Designing a minibinder against a Phycisphaerae acyl-CoA thioesterase

The target is an acyl-CoA thioesterase from Phycisphaerae. The site is a strand whose backbone is available for pairing, together with nearby loops and helices.

Target sequence: MTPAPGSDPAPPPEGSTKISGPPALSGTTTLRVRYCECDPMGVAHHSAYAPWLEMGRTELLRTAGVSYARLEAGGTFLVVVLLELTFRRPALYDDVLEIRTGVRPGGRVKIEHTYEVVLGYRDLGSRPGRAAGLAASASPGDILAIGRTVLACVGEDGAVRALPEWLTARGQAAPGTTSPGARHGSR

Starting design, a 92-residue minibinder: GYLEAKLIIKVELDKKDKLVLKSVEVEFSNGRKVKVDADSNVETKDVKFEKDDNKYTLTVKYTGKIKYVIIDIYLKFDGLDYVRKSKFNLRQ

A model of the two together, with the target as the first chain:
Amino acid sequence: MTPAPGSDPAPPPEGSTKISGPPALSGTTTLRVRYCECDPMGVAHHSAYAPWLEMGRTELLRTAGVSYARLEAGGTFLVVVLLELTFRRPALYDDVLEIRTGVRPGGRVKIEHTYEVVLGYRDLGSRPGRAAGLAASASPGDILAIGRTVLACVGEDGAVRALPEWLTARGQAAPGTTSPGARHGSR
Amino acid sequence: GYLEAKLIIKVELDKKDKLVLKSVEVEFSNGRKVKVDADSNVETKDVKFEKDDNKYTLTVKYTGKIKYVIIDIYLKFDGLDYVRKSKFNLRQ
């Protein structure tokens, strides 16, 4: 009954990046703030946010049936050339966060993502004293931070290269700009 | 040669928390360091620091030869010193 986890969705069997259509333009990833990500007061380090954004964008890519690891295995590398983080309110140990990730239209060699780091759940009753005041500084639904990344496509040698076509369609497509439903057919 | 990367860190200030920025120190993985005092705006070829009434903004540029950047933000809150330490590895 329980399927094998780790390969959902399965990568395309032919290695073609065009057969499943482009990735979704937005998505939400849920995570819980870990102890190792926090200072002794239970406040998440600013450096913890970059991996959270990475989870958001790599899971969004996975909606096309392709993991980032498979992309690299095929010789395509995406490197971050811009990371912008704006911190508004702290994330705390054991918070449940929603990383809401969006894709913006980009050029043929770059992909831009936007992010909202949103408080999903916080246990207010577990934090005494000064920590109780900090915990009350945000409520579920509040945006704790916002982010933006720009990734550039490079080859294994580090030289700038064009994105795979299906990624440019995702980043630049208005509806119907490339081989849209004709290849998928209505069945 | 190397692809240039940009890191932008913004922190919104909350004046009722009496947060005061003392300085920022940026260390590149090649050992180069840049220190920025809070009472000045700074612009070099690869580090820019700006502060206004409601936030500060740190911009750091680096190339693929630099594997990571360490940013230490030295703060006072209500008279107490502390440091927010961050290491940023942008996948290169």

Nothing here was measured: all structures and outcomes are computed predictions.

At the start, the binder's first strand pairs with the target strand, with binder K6, I8, K10 and E12 making backbone hydrogen bonds along target V81, L83, L85 and F87. Binder K10 forms a salt bridge with target E84, binder E12 with target R88, and binder R84 with target D39. Each round mutates the working design, meaning the best binder so far, and is judged against it.

Round 1. Is the binder with K6H/L7H/R84K predicted to be weaker or stronger?

Result: Much weaker, by prediction. On the first strand, position 6 loses its backbone bonds to target V81 and L83 and its packing against L82, while position 7 leaves target L83. On the seventh strand, K84 still rests on target V43 but lacks the salt bridge to D39. Disrupted strand pairing is a plausible cause, though no mutation is isolated.

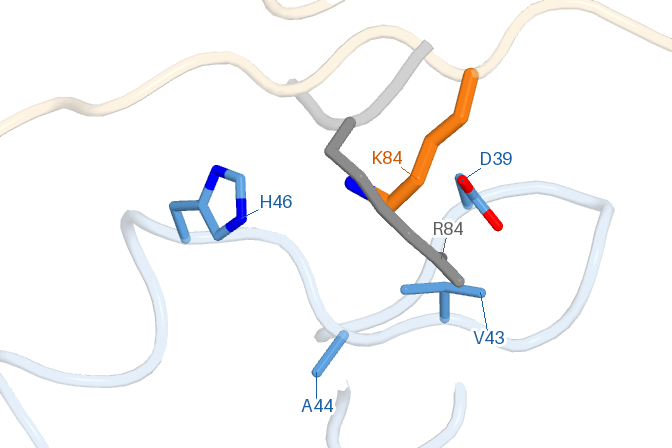
R84K near target D39, V43, A44 and H46, with the old binder overlaid on the new pose, the old side chain gray, the new one orange and target residues blue. In every panel, a dashed line is a polar contact in that particular model; the description keeps to bonds found in a majority of the models.

Round 2. Is E4W harmful or helpful?

Result: Harmful, the prediction suggests. This binder loop residue only grazes target V81, as either glutamate or tryptophan. The large ring gains no packing and the binder shifts on the target, but the contacts do not explain the decline.

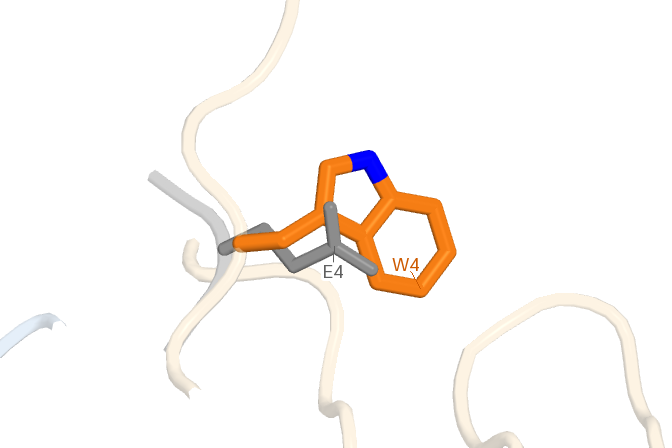
E4W, with no target residue close enough to be drawn.

Round 3. How does E12R/R91V compare with the working design?

Result: It probably underperforms. On the first strand, R12 keeps the backbone bond to target F87 but stops packing against T86, and it places a positive charge beside target R88 where there was a salt bridge. Repulsion is the likely problem, although the loop mutation R91V, which has no lasting target contact, may contribute.

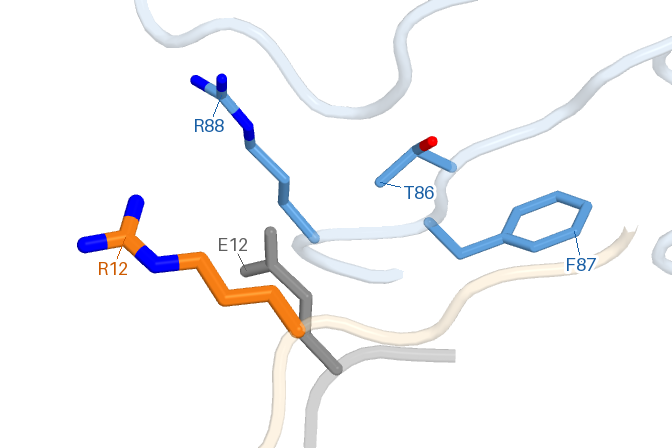
E12R beside target T86, F87 and R88.

Round 4. Weaker or stronger: what is expected with K87A?

Result: Weaker binding is expected. This seventh-strand position only brushes target S47 before and after. Binder S86 even gains contacts with target S47, and binder F88 with target A50, so the contacts leave the loss unexplained.

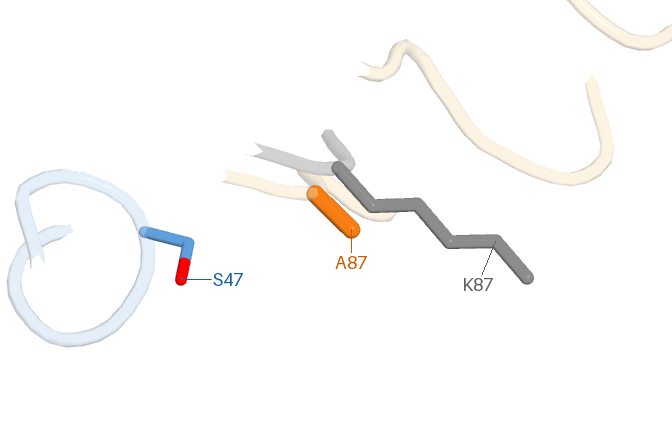
K87A beside target S47.

Round 5. Does V47A/D72Y/R84F harm or help?

Result: It is predicted to harm. Binder positions 47 and 72, on the fourth and sixth strands, have no stable target contact in either form. Phenylalanine at 84 cannot form the salt bridge with target D39, and the packing against target V43 goes too. Losing these without replacement may explain the result, as may effects on the binder's fold.

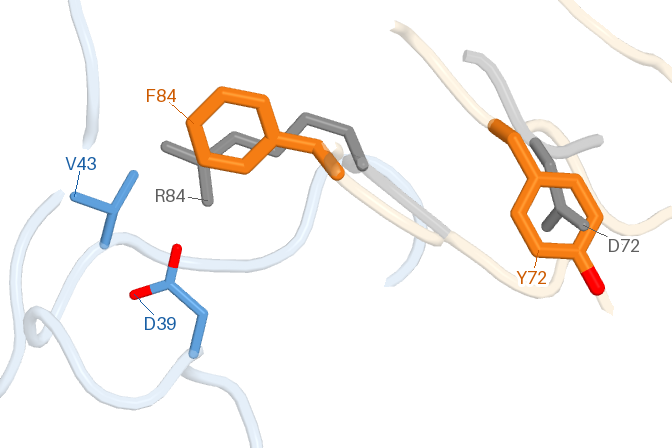
R84F and D72Y, with target D39 and V43.

Round 6. How does E4W/E12H/S86F fare against the working design?

Result: It probably falls short. On the seventh strand, F86 packs against target H46, S47 and L85, where serine made little contact. However, the binder shifts: H12 trades the salt bridge with target R88 for bonds to target E84 and L85, binder K6 stops packing against target L82, and W4 has no lasting contact. The new packing apparently cannot compensate, and E4W was already unfavorable alone.

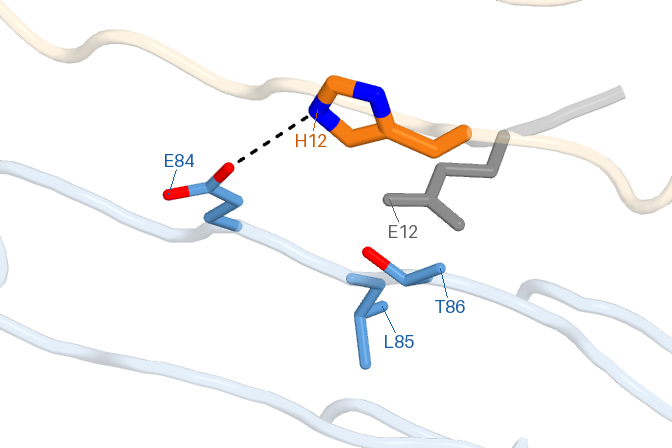
E12H near target E84, L85 and T86, with the old binder overlaid on the new pose.

Round 7. Is predicted binding weaker or stronger with I9Y/E12T/Q92I?

Result: Weaker, as modelled. First-strand Y9 keeps its packing against target L85 and F87 and adds H46, while terminal I92 reaches target Y68. T12 still touches target T86 but loses the backbone bond to F87 and the salt bridge to R88. Those losses may outweigh the added packing.

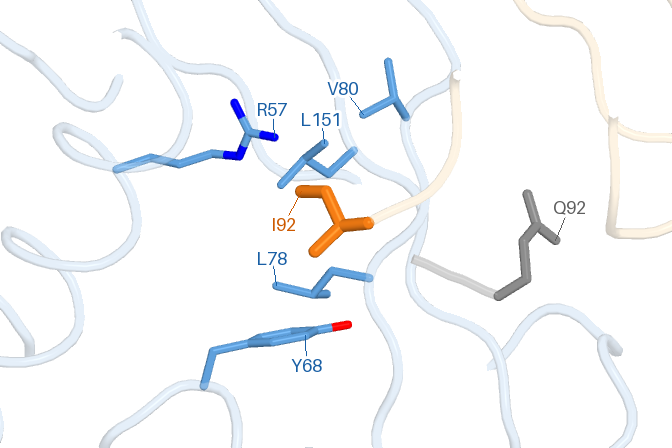
Q92I near target R57, Y68, L78, V80 and L151, with the old binder overlaid on the new pose.

Round 8. Is E4W/I8M/L90I harmful or helpful?

Result: Very harmful, by prediction. Binder I8 had paired with the target strand and lain against its L82 and E84, while binder loop residue L90 touched target L83. The mutant cannot be placed reliably on the target, so its contacts offer no explanation.

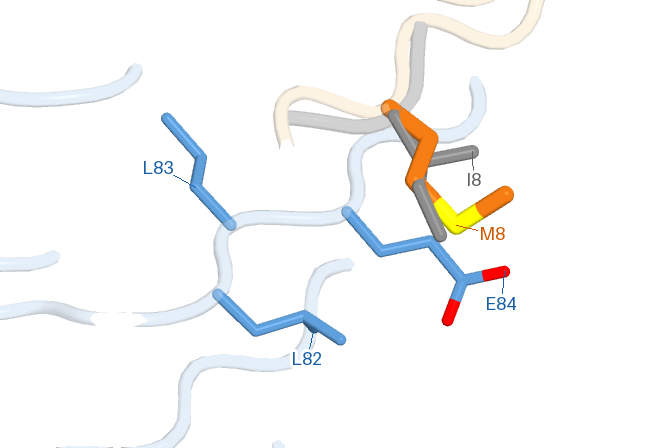
I8M with target L82, L83 and E84.

Round 9. How does A5K compare with the working design?

Result: It probably outperforms it, and A5K is carried forward. On the first strand, alanine rested against target V81, whereas lysine hydrogen bonds to the backbone of target V80. Binder S86 also gains packing and a hydrogen bond with target S47. The benefit may come from either region.

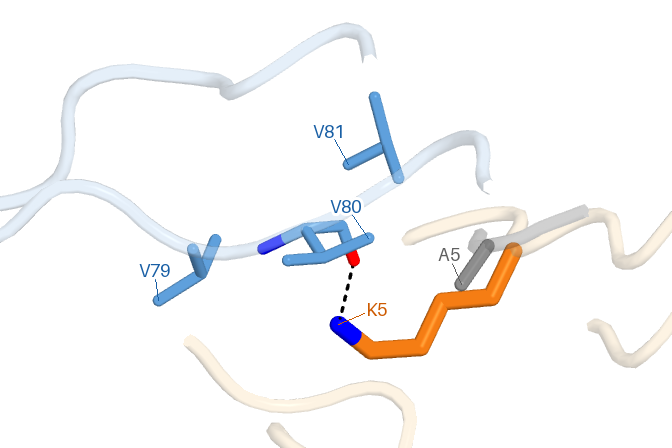
A5K beside target V79, V80 and V81.

Round 10. Weaker or stronger: what is predicted for E12D/K85H?

Result: Neither; predicted binding is about the same, and the mutations are not kept. D12 retains the salt bridge with target R88 and the backbone bond to F87, while seventh-strand position 85 still only skims target H45. Packing elsewhere is both gained and lost. Beside the arginine, histidine and threonine variants, this suggests that negative charge matters at position 12, although none was tested alone.

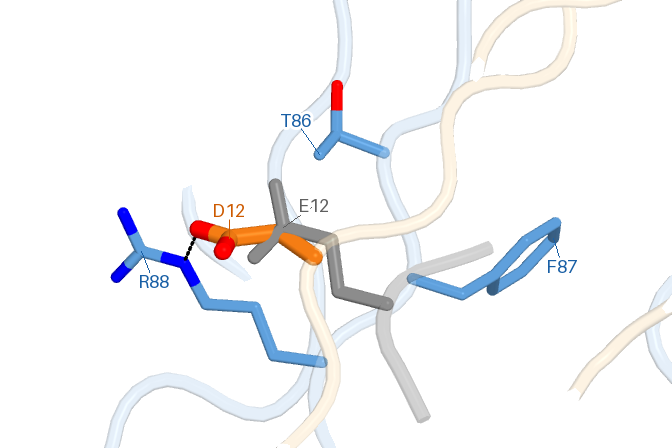
E12D beside target T86, F87 and R88.

Round 11. Does F77L/R84H harm or help?

Result: It is predicted to help, and both mutations join the working design. On the sixth strand, L77 lies against target M41 and R130, where phenylalanine had no lasting contact. H84 gives up the salt bridge with target D39 but nestles against H45 and H46 and hydrogen bonds to the H46 backbone. Binder K87 also gains a backbone bond to target S47. A compact polar ring can both pack and bond, which may suit this patch, but the credit belongs to the pair.

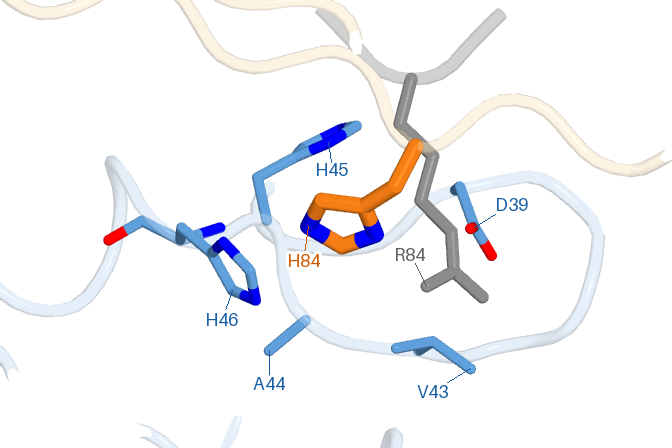
R84H with target D39, V43, A44, H45 and H46.

Round 12. How does K5S/K87Q fare against the working design?

Result: It probably does far worse. S5 keeps the bond to the target V80 backbone and adds packing against V81, but Q87 loses the backbone bond to target S47. Binder L77 also leaves target R130, and binder Y82 loses a hydrogen bond to target D39. The damage may lie mainly on this side of the interface, though either mutation could cause it.

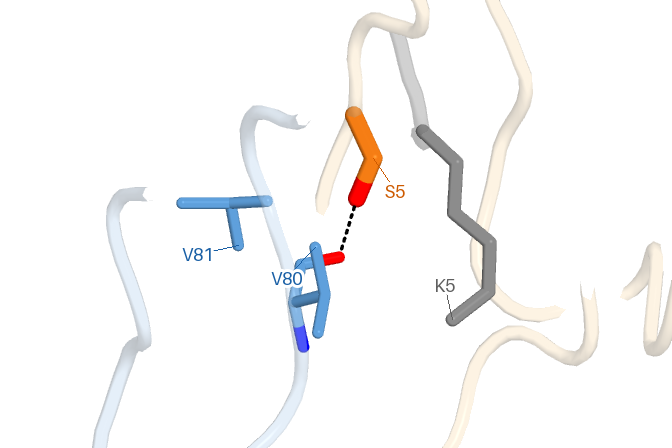
K5S beside target V80 and V81.

Round 13. On the present working design, is K87A predicted to make binding weaker or stronger?

Result: Weaker again, by prediction. Position 87 loses its backbone bond to target S47, and binder H84 loses its packing against target H45 and its bond to H46. Alanine has the same backbone groups, so lysine may help indirectly by positioning the seventh strand.

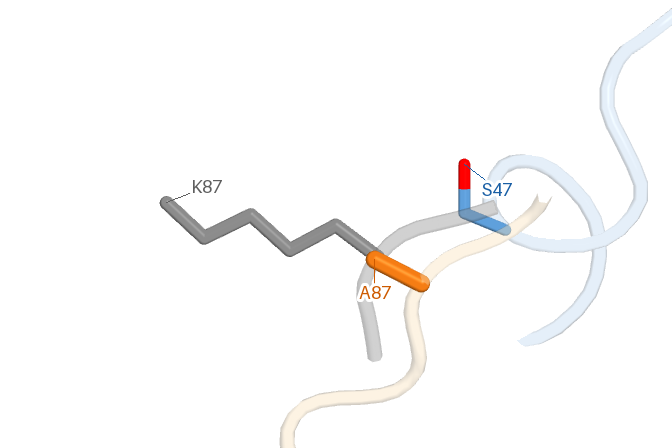
K87A beside target S47.

Round 14. Is K6D/I8R/H84S harmful or helpful?

Result: Harmful, the prediction suggests. Strand pairing survives, but D6 no longer packs against target L82. R8 gains a salt bridge with target E84 while coming close to the like charge of target R148. S84 hydrogen bonds to target H46 without the ring's packing. Lost packing and repulsion could each offset the new bridge.

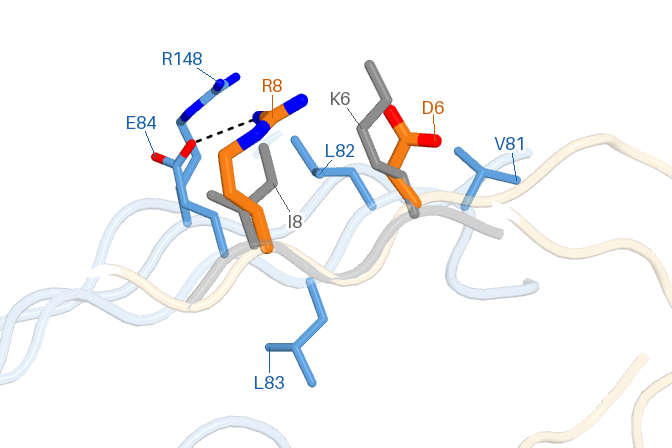
I8R and K6D with target V81, L82, L83, E84 and R148.

Round 15. How does L19V/V36A/L80E compare with the working design?

Result: It probably does better, and all three mutations are kept. On the seventh strand, L80 merely leaned on target R130, whereas E80 forms a salt bridge with it. Binder positions 19 and 36, on the second and third strands, have no stable target contact before or after. Charge pairing is the likeliest explanation, though it is not isolated.

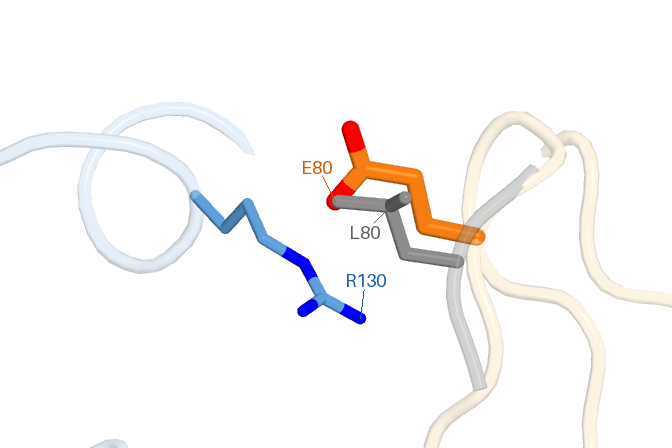
L80E beside target R130.

Round 16. Weaker or stronger: what is expected with L3I/K35Y/F49Y?

Result: Neither; similar binding is expected, and the working design stays. At loop position 3, isoleucine covers target V81 as leucine did, consistent with their similar size and hydrophobicity. Binder positions 35 and 49, on the third and fourth strands, remain without lasting target contact.

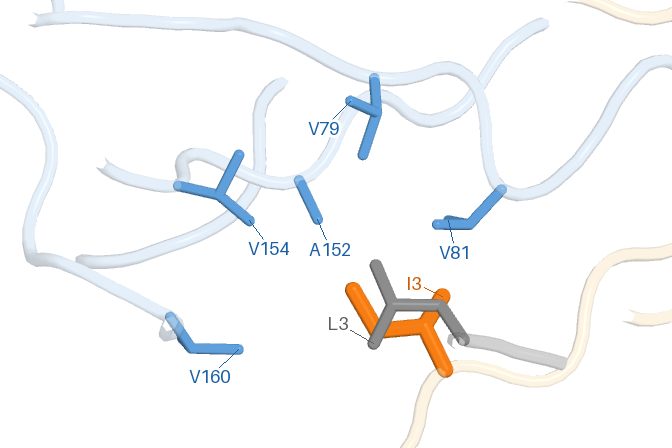
L3I with target V79, V81, A152, V154 and V160.

The best design overall comes from round 15 and carries A5K/L19V/V36A/F77L/L80E/R84H. It is predicted to be far better than the start, with a confidently modelled interface.

Final sequence: GYLEKKLIIKVELDKKDKVVLKSVEVEFSNGRKVKADADSNVETKDVKFEKDDNKYTLTVKYTGKIKYVIIDIYLKLDGEDYVHKSKFNLRQ

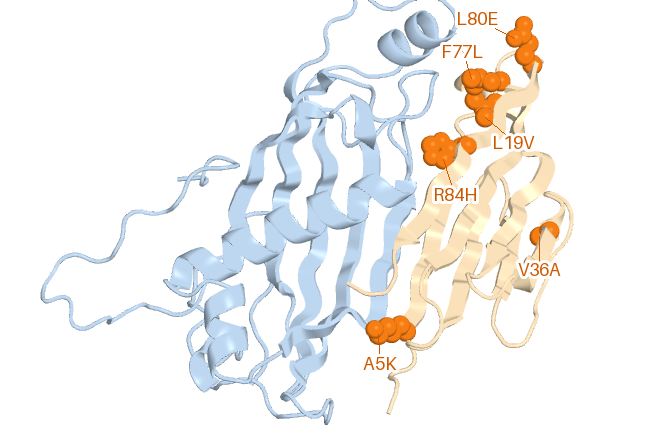
The final complex, with the target pale blue, the binder pale orange and side chains that differ from the start as orange spheres.

The predictions favor a binder that keeps positions 6, 8, 10 and 12 paired with the target strand. Hydrophobic side chains at binder 3, 7, 8 and 9 cover that strand, K10 meets target E84, and an acidic residue at 12 meets target R88. Lysine is favored over alanine at 5, although in the final model it packs against target V81 and the earlier bond to V80 is not evident.

Across the rest of the site, the favored design places binder L77 against target M41, Y82 against target D39 and M41, and H84 against target H45 and H46. Binder 85 to 88 run along target H45 to S47, with lysine preferred at 87. Acidic side chains meet the target's arginines: binder E80 at R130, and binder D14 and D17 at R89.

The predictions disfavor tryptophan at binder 4 and alanine at 87. Less certainly, since these changes came in combinations, they also disfavor disturbing the strand pairing, removing the negative charge at 12, putting positive charges beside target arginines, and giving up contacts at binder 84 without replacing them.